# Reading an antibody interface with YrdN

The starting design is an antibody Fv with no reliably predicted position on its target, the bacterial putative tautomerase YrdN. All structures and binding outcomes here are computed, not measured.

Target: MPLLRFDLVEGRSDESLAALLDAAHAAMLDAFHVPADDRYQIVNEHPASRMVIKDTGLGIARTANVVVVQVTTRPRPQAQKVDFYARLARYLHERCGVDPADLMVSCVENTDEDWSFGHGRAQFLTGEL

Starting design: VH: QVQLQESGPGLVKPSETLSLTCTVSGFSLSSYYWHWVRQAPGKGLEWLGVILNLTFTLYNTPFTSRLTISVDTSKNQFSLKLSSVTAADTAVYYCARSYEDGIDHWGQGTLVTVSS VL: EIVLTQSPDFQSVTPKEKVTITCRASQSVKNYLHWYQQKPDQSPKLLIKHASTLQSGIPSRFSGSGSGTDFTLTINSLEAEDAATYYCQQTWKDPLTFGQGTKLEIK

The two are predicted to dock like this:
């Protein structure tokens, strides 16, 4: 049940945003092997002056097309996360024209007790999930 | 059915390069992780490395300077090269596939003997 | 690197008995611990994935349990064809590692 948050600079059309979300969902399915309907995506758009995304000295040039993705997920093996980073960069490049240099990803690990999908219930703890 | 078959020389001289190819039938290389694992005679399994996403490789630490794993998508093959071999590299070499973390398909294995 | 230590290294067992093999990880691997069977002169075969998920075509006498650092493979009512070497493997962190193996022989 990964939750994906996208922080973007303003200016993409609704059609471009939909393509970006679709490509990201495909990369997540292919790397994490979750059911196809496990789709939880939030897009946040910002003026360019409010996105300060550096490169930690790696020599990575960012543009106004920068895409920052935060993934909140229950524990995933290192190989799956590495695969996700590579697939996300590839799918966003091939399908959405996003340069791999403009993609930054961070994963946040949580557990079963950290989720409520509604009704004030912890569905991973009740056995509903 | 998915089948994996190792091929290559069974005898390699010390200091030369061990070269093996795994031919995959029944699946495209692009959807899975592709591993090399070896087993010295009478010993346990040793993971050598993996190629994922057709281009990204991870190697076991002792092999990072000697091991190359590569893919030929046109032949649906992936390969192993291990340079500067010694008698300690004598083993049965397996190619393997993983999906959802477990190695669910293994090649038949091929014995490579390093001997002068 | 995550070291997997199996116990015992070797066990001679009687058919119909319950057999327990343990695997201890040097640090948590969550549930990303898998079990393989290797019969003489054969390739390894995946038995159990993610600590406890029995693979298709594997007899129900095999089961797995555990999480974190301590894992167990159980064979209820051992059969003669279960004579093999058993390996645990973790896929939580690279490099991927195997346990040293547990050889089962039938008396």
């Amino acid at each position: 049940m990964p939750l994906l948050r996208f922080d973007l600079v303003e200016g993409r059309s609704d059609e471009s945003l939909a393509a970006l979300l679709d490509a990201a969902h495909a990369a997540m399915l292919d790397a994490f092997h979750v059911p196809a309907d496990d789709r939880y995506q939030i897009v946040n758009e910002h003026p360019a002056s409010r996105m300060v995304i550096k490169d930690t000295g790696l020599g990575i040039a960012r543009t106004a097309n920068v895409v920052v993705v935060q993934v909140t997920t229950r524990p995933r093996p290192q190989a799956q996360k590495v695969d996700f980073y590579a697939r996300l960069a590839r799918y966003l490049h091939e399908r959405c024209g996003v340069d791999p240099a403009d993609l930054m990803v961070s994963c946040v690990e949580n557990t079963d007790e950290d989720w409520s999908f509604g009704h004030g219930r912890a569905q991973f703890l009740t056995g509903e999930l | 059915q998915v089948q994996l078959q190792e091929s290559g020389p069974g005898l390699v001289k010390p200091s030369e390069t061990l070269s093996l190819t795994c031919t995959v039938s029944g699946f495209s290389l692009s959807s899975y992780y592709w591993h090399w694992v070896r087993q010295a005679p009478g010993k346990g399994l040793e993971w050598l490395g993996v190629i994922l996403n057709l281009t990204f490789t991870l190697y076991n630490t002792p092999f990072t300077s000697r091991l190359t794993i590569s893919v030929d998508t046109s032949k649906n093959q992936f390969s192993l090269k291990l340079s500067s071999v010694t008698a300690a590299d004598t083993a049965v070499y397996y190619c393997a596939r993983s999906y959802e973390d477990g190695i669910d398909h293994w090649g038949q294995g091929t014995l490579v003997t390093v001997s002068s | 690197e995550i070291v997997l230590t199996q116990s015992p290294d070797f066990q001679s067992v009687t058919p119909k008995e319950k057999v327990t093999i343990t695997c201890r990880a040097s640090q948590s691997v969550k549930n990303y611990l898998h079990w393989y069977q290797q019969k003489p002169d054969q390739s390894p075969k995946l038995l159990i994935k993610h600590a406890s998920t029995l693979q298709s075509g594997i007899p129900s006498r095999f089961s797995g349990s555990g999480s974190g650092t301590d894992f167990t493979l159980t064979i209820n009512s051992l059969e003669a064809e279960d004579a093999a070497t058993y390996y645990c493997q973790q896929t939580w962190k690279d490099p991927l590692t195997f346990g040293q193996g547990t050889k089962l022989e039938i008396k």

Numbering runs sequentially along each chain. Antibody residues are labelled heavy or light; all others belong to the target.

## The CDR3 loops

Q: Light Trp92 has no dependable contacts to go by. If I introduce light W92K, does predicted binding go down?

A: No, it holds steady. Trading a ring for a positive charge leaves the pose unresolved, and the start remains the running best.

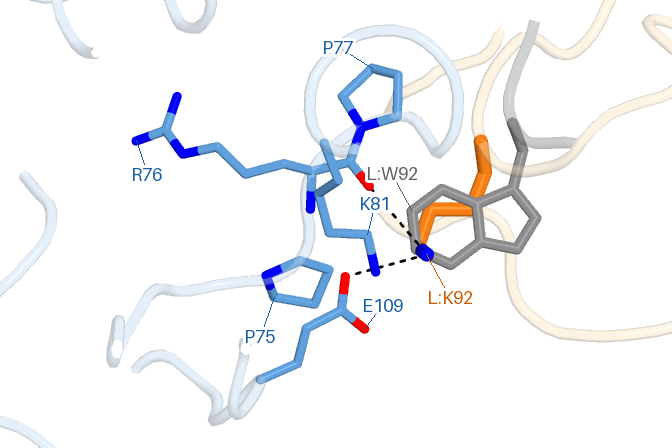
Light W92K near Pro75, Arg76, Pro77, Lys81 and Glu109, with the old side chain gray, the new orange and target residues blue. Each close-up shows one of several predicted models, with close polar atoms joined by dashes; the discussion ignores those that don't recur across predictions.

Q: Heavy E100D + heavy D101P + light D94E changes three acidic residues whose partners are unknown. Does it damage binding?

A: It does; predicted binding suffers. With the placement still uncertain, contacts cannot say why.

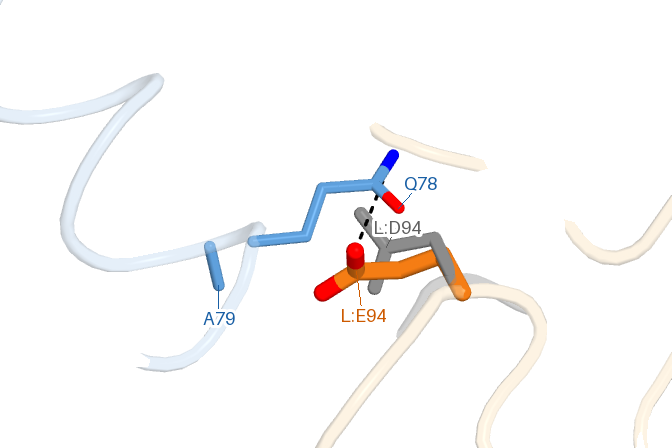
Light D94E beside Gln78 and Ala79.

## Heavy CDR1 and its neighbours

Q: Does heavy S31K + Y33W + N53D, again at positions without established contacts, leave affinity unchanged?

A: No, predicted affinity rises greatly, and this becomes the running best. In a now defined pose, heavy Lys31 forms a salt bridge with Asp30. Heavy Trp33 lies against Ala79, Gln80 and Asp83, hydrogen bonding to the last. Heavy Asp53 touches Ala86 and pairs with Arg87 and Arg90. Complementary charges and a broad ring plausibly suit this target helix, though no mutation can take sole credit.

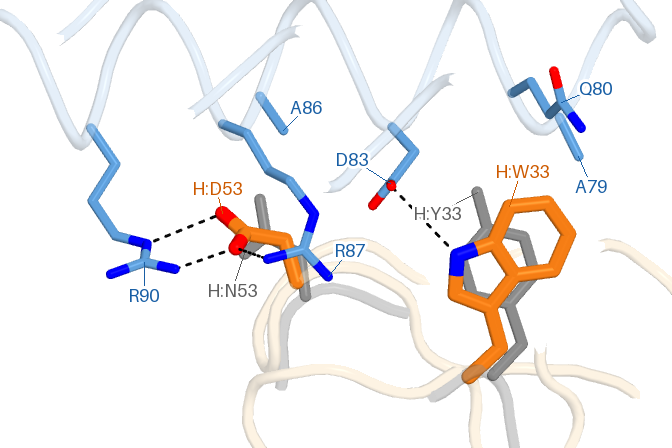
Heavy N53D + Y33W with Ala79, Gln80, Asp83, Ala86, Arg87 and Arg90.

Q: Heavy Lys31 pairs with Asp30. After heavy K31H, does the antibody attach better?

A: No, it is predicted to attach far less well. Heavy His31 finds no lasting partner, and the hydrogen bonds from heavy Ser30 to Arg87 and heavy Trp33 to Asp83 disappear. Shorter and mostly neutral, histidine probably cannot replace lysine's charge pairing.

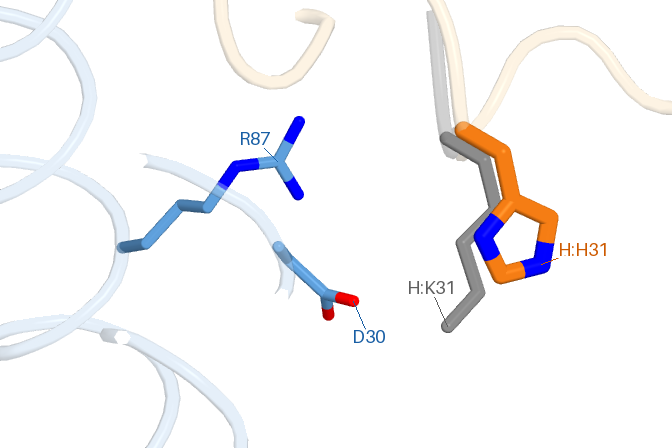
Heavy K31H with Asp30 and Arg87.

Q: Heavy Trp33 rests on the helix, heavy Tyr99 on His33, and light Trp92 on Pro75, Arg76 and Pro77, with a backbone bond to Gln78. Heavy W33K + heavy Y99N + light W92I would impair recognition. True?

A: True, modelled recognition is badly impaired, and no clear pose survives. Removing three aromatic surfaces likely costs too much packing, but their shares cannot be separated.

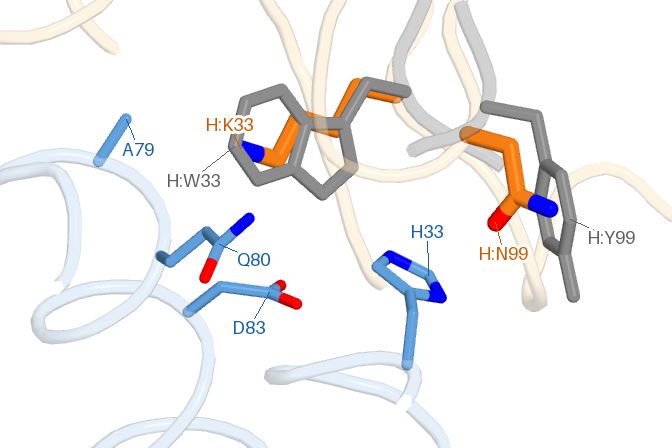
Heavy W33K + Y99N, overlaid on the earlier pose, with His33, Ala79, Gln80 and Asp83.

Q: Heavy Ser30 has a backbone bond with Arg87, heavy Asp53 pairs with Arg87 and Arg90, and heavy Glu100 touches His33. If I introduce heavy S30W + D53F + E100G, does predicted binding go down?

A: Yes, sharply. Heavy Trp30 reaches Tyr91, heavy Phe53 lies against Ala86 and both arginines, and heavy Gly100 gains a backbone bond to Gln80. Other hydrogen bonds appear too, but apparently cannot offset the salt bridges lost at heavy positions 31 and 53.

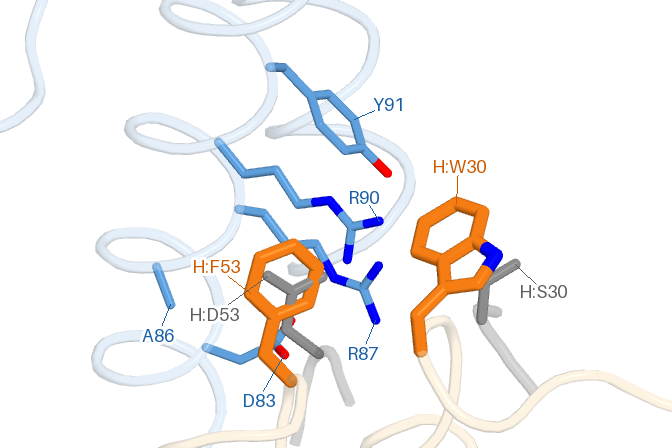
Heavy D53F + S30W with Asp83, Ala86, Arg87, Arg90 and Tyr91.

## The light loops and heavy CDR2

Q: Light Asp94 touches Gln78 and makes a backbone hydrogen bond with it. Does light D94V damage binding?

A: It doesn't; predicted binding improves, giving a new running best. Light Val94 keeps the same contacts, so they do not explain the gain. Perhaps valine avoids the cost of partly burying an unpaired charge.

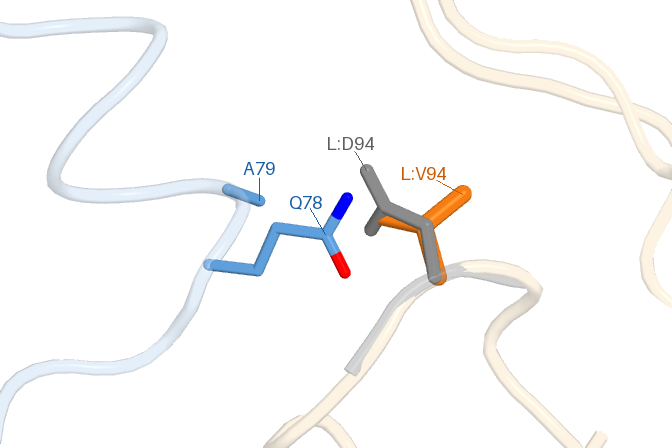
Light D94V beside Gln78 and Ala79.

Q: Heavy Phe56 leans on Val82, and light Lys30 on Pro75. Does heavy F56V + light K30L leave affinity unchanged?

A: No, predicted affinity increases, and both mutations join the running best. Heavy Val56 meets Ala86 instead, while light Leu30 stays on Pro75. Aliphatic side chains may fit these nonpolar spots better, though either mutation could be responsible.

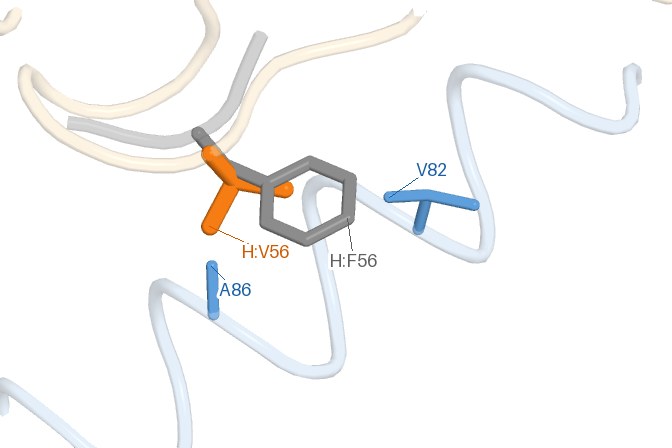
Heavy F56V with Val82 and Ala86.

Q: Heavy Ser30 has its backbone bond with Arg87, and light Tyr32 rests on Pro77. After heavy S30T + light Y32V, does the antibody attach better?

A: No, modelled attachment is about as before, so neither is kept. Both contacts persist, suggesting that neither requires the original side chain.

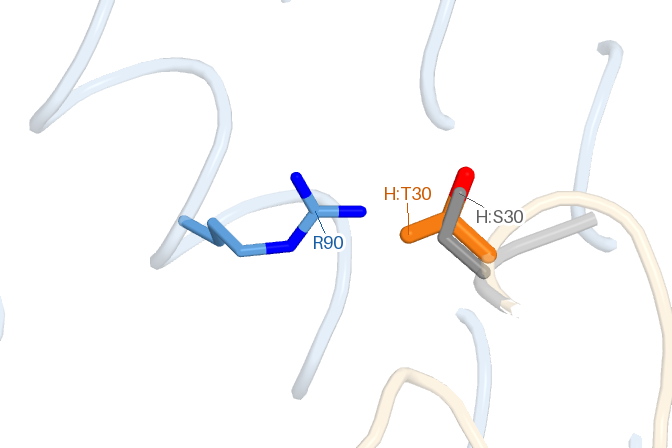
Heavy S30T near Arg90.

Q: Heavy Asp53 pairs with Arg87 and Arg90, while light Lys93 grazes Gln78. Heavy D53W + light K93H would impair recognition. True?

A: True, predicted recognition weakens. Heavy Trp53 hydrogen bonds to Asp83 and covers both arginines and Tyr91, and light His93 settles against Gln78. The salt bridges and the heavy Ser30 bond are lost, probably outweighing the added packing.

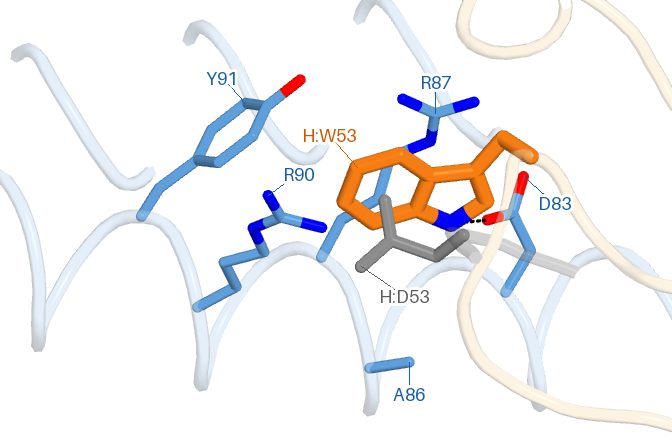
Heavy D53W with Asp83, Ala86, Arg87, Arg90 and Tyr91.

Q: Heavy Asp53 holds its arginines, heavy Asp101 hydrogen bonds to Gln80, and light Thr91 brushes Pro77. If I introduce heavy D53S + heavy D101P + light T91V, does predicted binding go down?

A: Yes, it drops. Heavy Ser53 makes only a hydrogen bond to Arg90, heavy Pro101 has no stable contact, and light Val91 remains marginal. Lost polar interactions or proline's backbone constraint could be responsible.

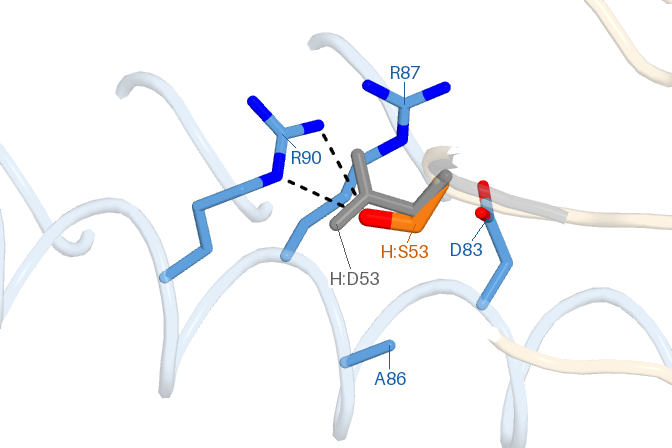
Heavy D53S with Asp83, Ala86, Arg87 and Arg90.

## The aromatic contacts and their surroundings

Q: Heavy Trp33 covers the helix, heavy Tyr99 touches His33, and heavy Asp101 bonds to Gln80. Does heavy W33V + Y99L + D101N leave affinity intact?

A: No, predicted affinity drops. Heavy Leu99 retains His33 and adds a backbone bond, but heavy Val33 loses steady contact and heavy Asn101 only skims Pro77 and Gln80. Valine is probably too short to fill the tryptophan's place.

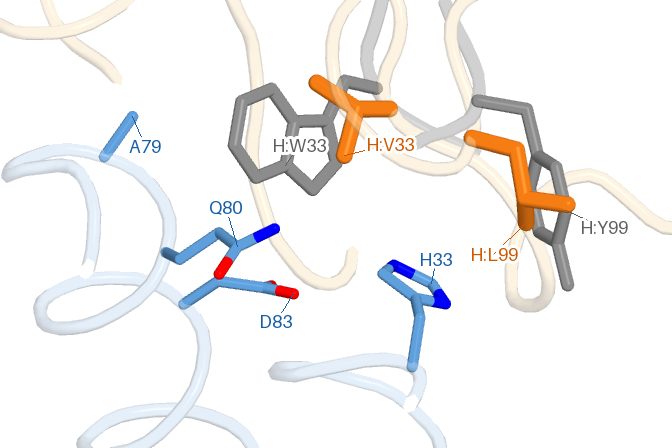
Heavy W33V + Y99L with His33, Ala79, Gln80 and Asp83.

Q: Light Trp92 spans Pro75 to Gln78, which light Lys93 just reaches. After light W92Y + K93N, does the antibody attach better?

A: No, the prediction is about as before, and the running best stands. Light Tyr92 gives up Pro75 but keeps Arg76, Pro77 and the backbone bond to Gln78. Light Asn93 meets Gln78, and light Val94 shifts its packing to Ala79. A smaller ring seems adequate in this combination.

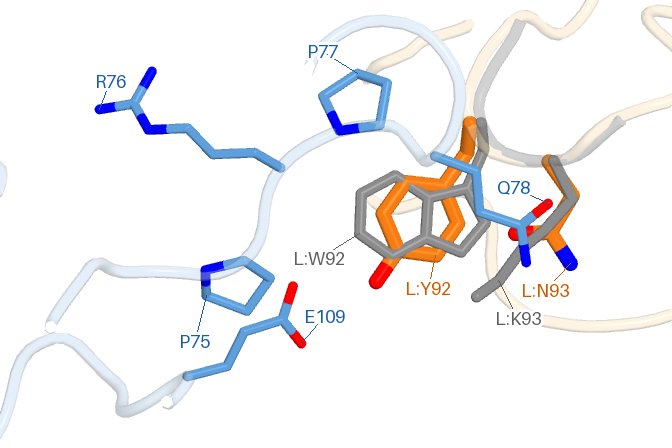
Light W92Y + K93N with Pro75, Arg76, Pro77, Gln78 and Glu109.

Q: Heavy Asp53 pairs with both arginines, and heavy Glu100 rests on His33. Heavy D53G + E100N would impair recognition. True?

A: Not true; predicted recognition stays steady, though the mutant is not carried forward. Heavy Gly53 makes a backbone bond to Arg90, and heavy Asn100 keeps His33. The salt bridges thus appear dispensable here, perhaps because glycine lets the backbone adjust.

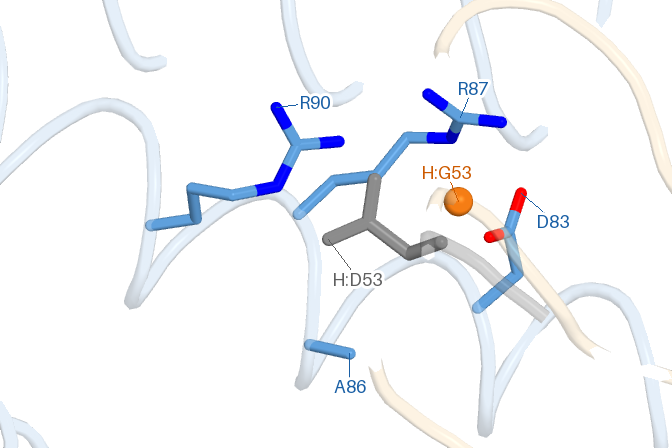
Heavy D53G with Asp83, Ala86, Arg87 and Arg90.

Q: Heavy Glu100 touches His33, and light Val94 sits against Gln78. Does heavy E100Y + light V94Y damage binding?

A: It does; predicted binding suffers severely. Heavy Tyr100 still meets His33, but light Tyr94 retains only the backbone bond to Gln78, and heavy Trp33 loses its bond to Asp83. Added bulk at either position may push the interface out of register.

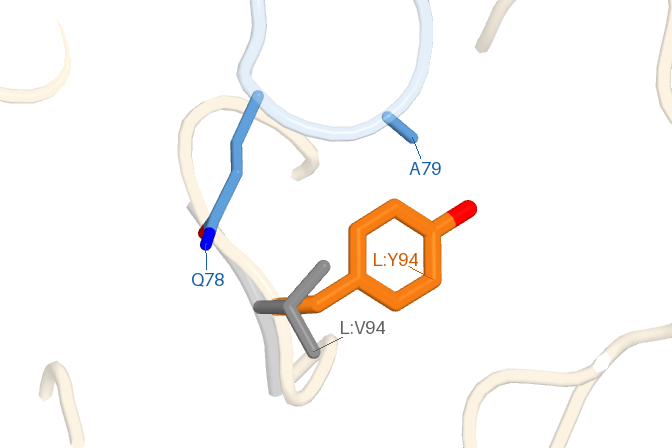
Light V94Y beside Gln78 and Ala79.

## The whole interface

The best design carries heavy S31K + Y33W + N53D + F56V and light K30L + D94V. It has a confidently modelled interface and is predicted to bind far better than the start.

Its sequence: VH: QVQLQESGPGLVKPSETLSLTCTVSGFSLSKYWWHWVRQAPGKGLEWLGVILDLTVTLYNTPFTSRLTISVDTSKNQFSLKLSSVTAADTAVYYCARSYEDGIDHWGQGTLVTVSS VL: EIVLTQSPDFQSVTPKEKVTITCRASQSVLNYLHWYQQKPDQSPKLLIKHASTLQSGIPSRFSGSGSGTDFTLTINSLEAEDAATYYCQQTWKVPLTFGQGTKLEIK

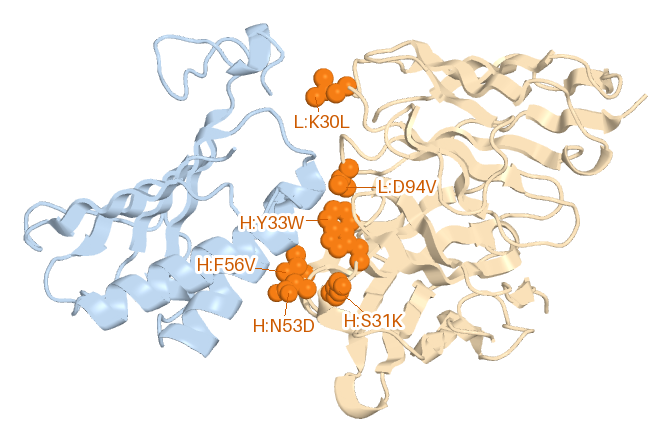
The final complex, with the target pale blue, the antibody pale orange and side chains that differ from the start as orange spheres.

Along the target helix, the predictions favor heavy Trp33 over Ala79, Gln80 and Asp83, with aliphatic heavy Leu52, Val56 and Leu58 around Val82 and Ala86. Facing Arg87 and Arg90, heavy position 53 suits aspartate and can tolerate glycine. Heavy position 31 prefers lysine to histidine, although its salt bridge is not among the final contacts. Heavy Tyr99 and Glu100 cover His33, while heavy Asp101 offers Gln80 a polar partner.

Around Pro75 to Gln78, they favor an aromatic at light position 92 and modest nonpolar residues at light positions 30 and 94. They disfavor mutants that remove the ring at heavy 33, put aromatics or serine at heavy 53, place proline at heavy 101, or add tyrosines at both heavy 100 and light 94, though each of these warnings rests on combined mutations.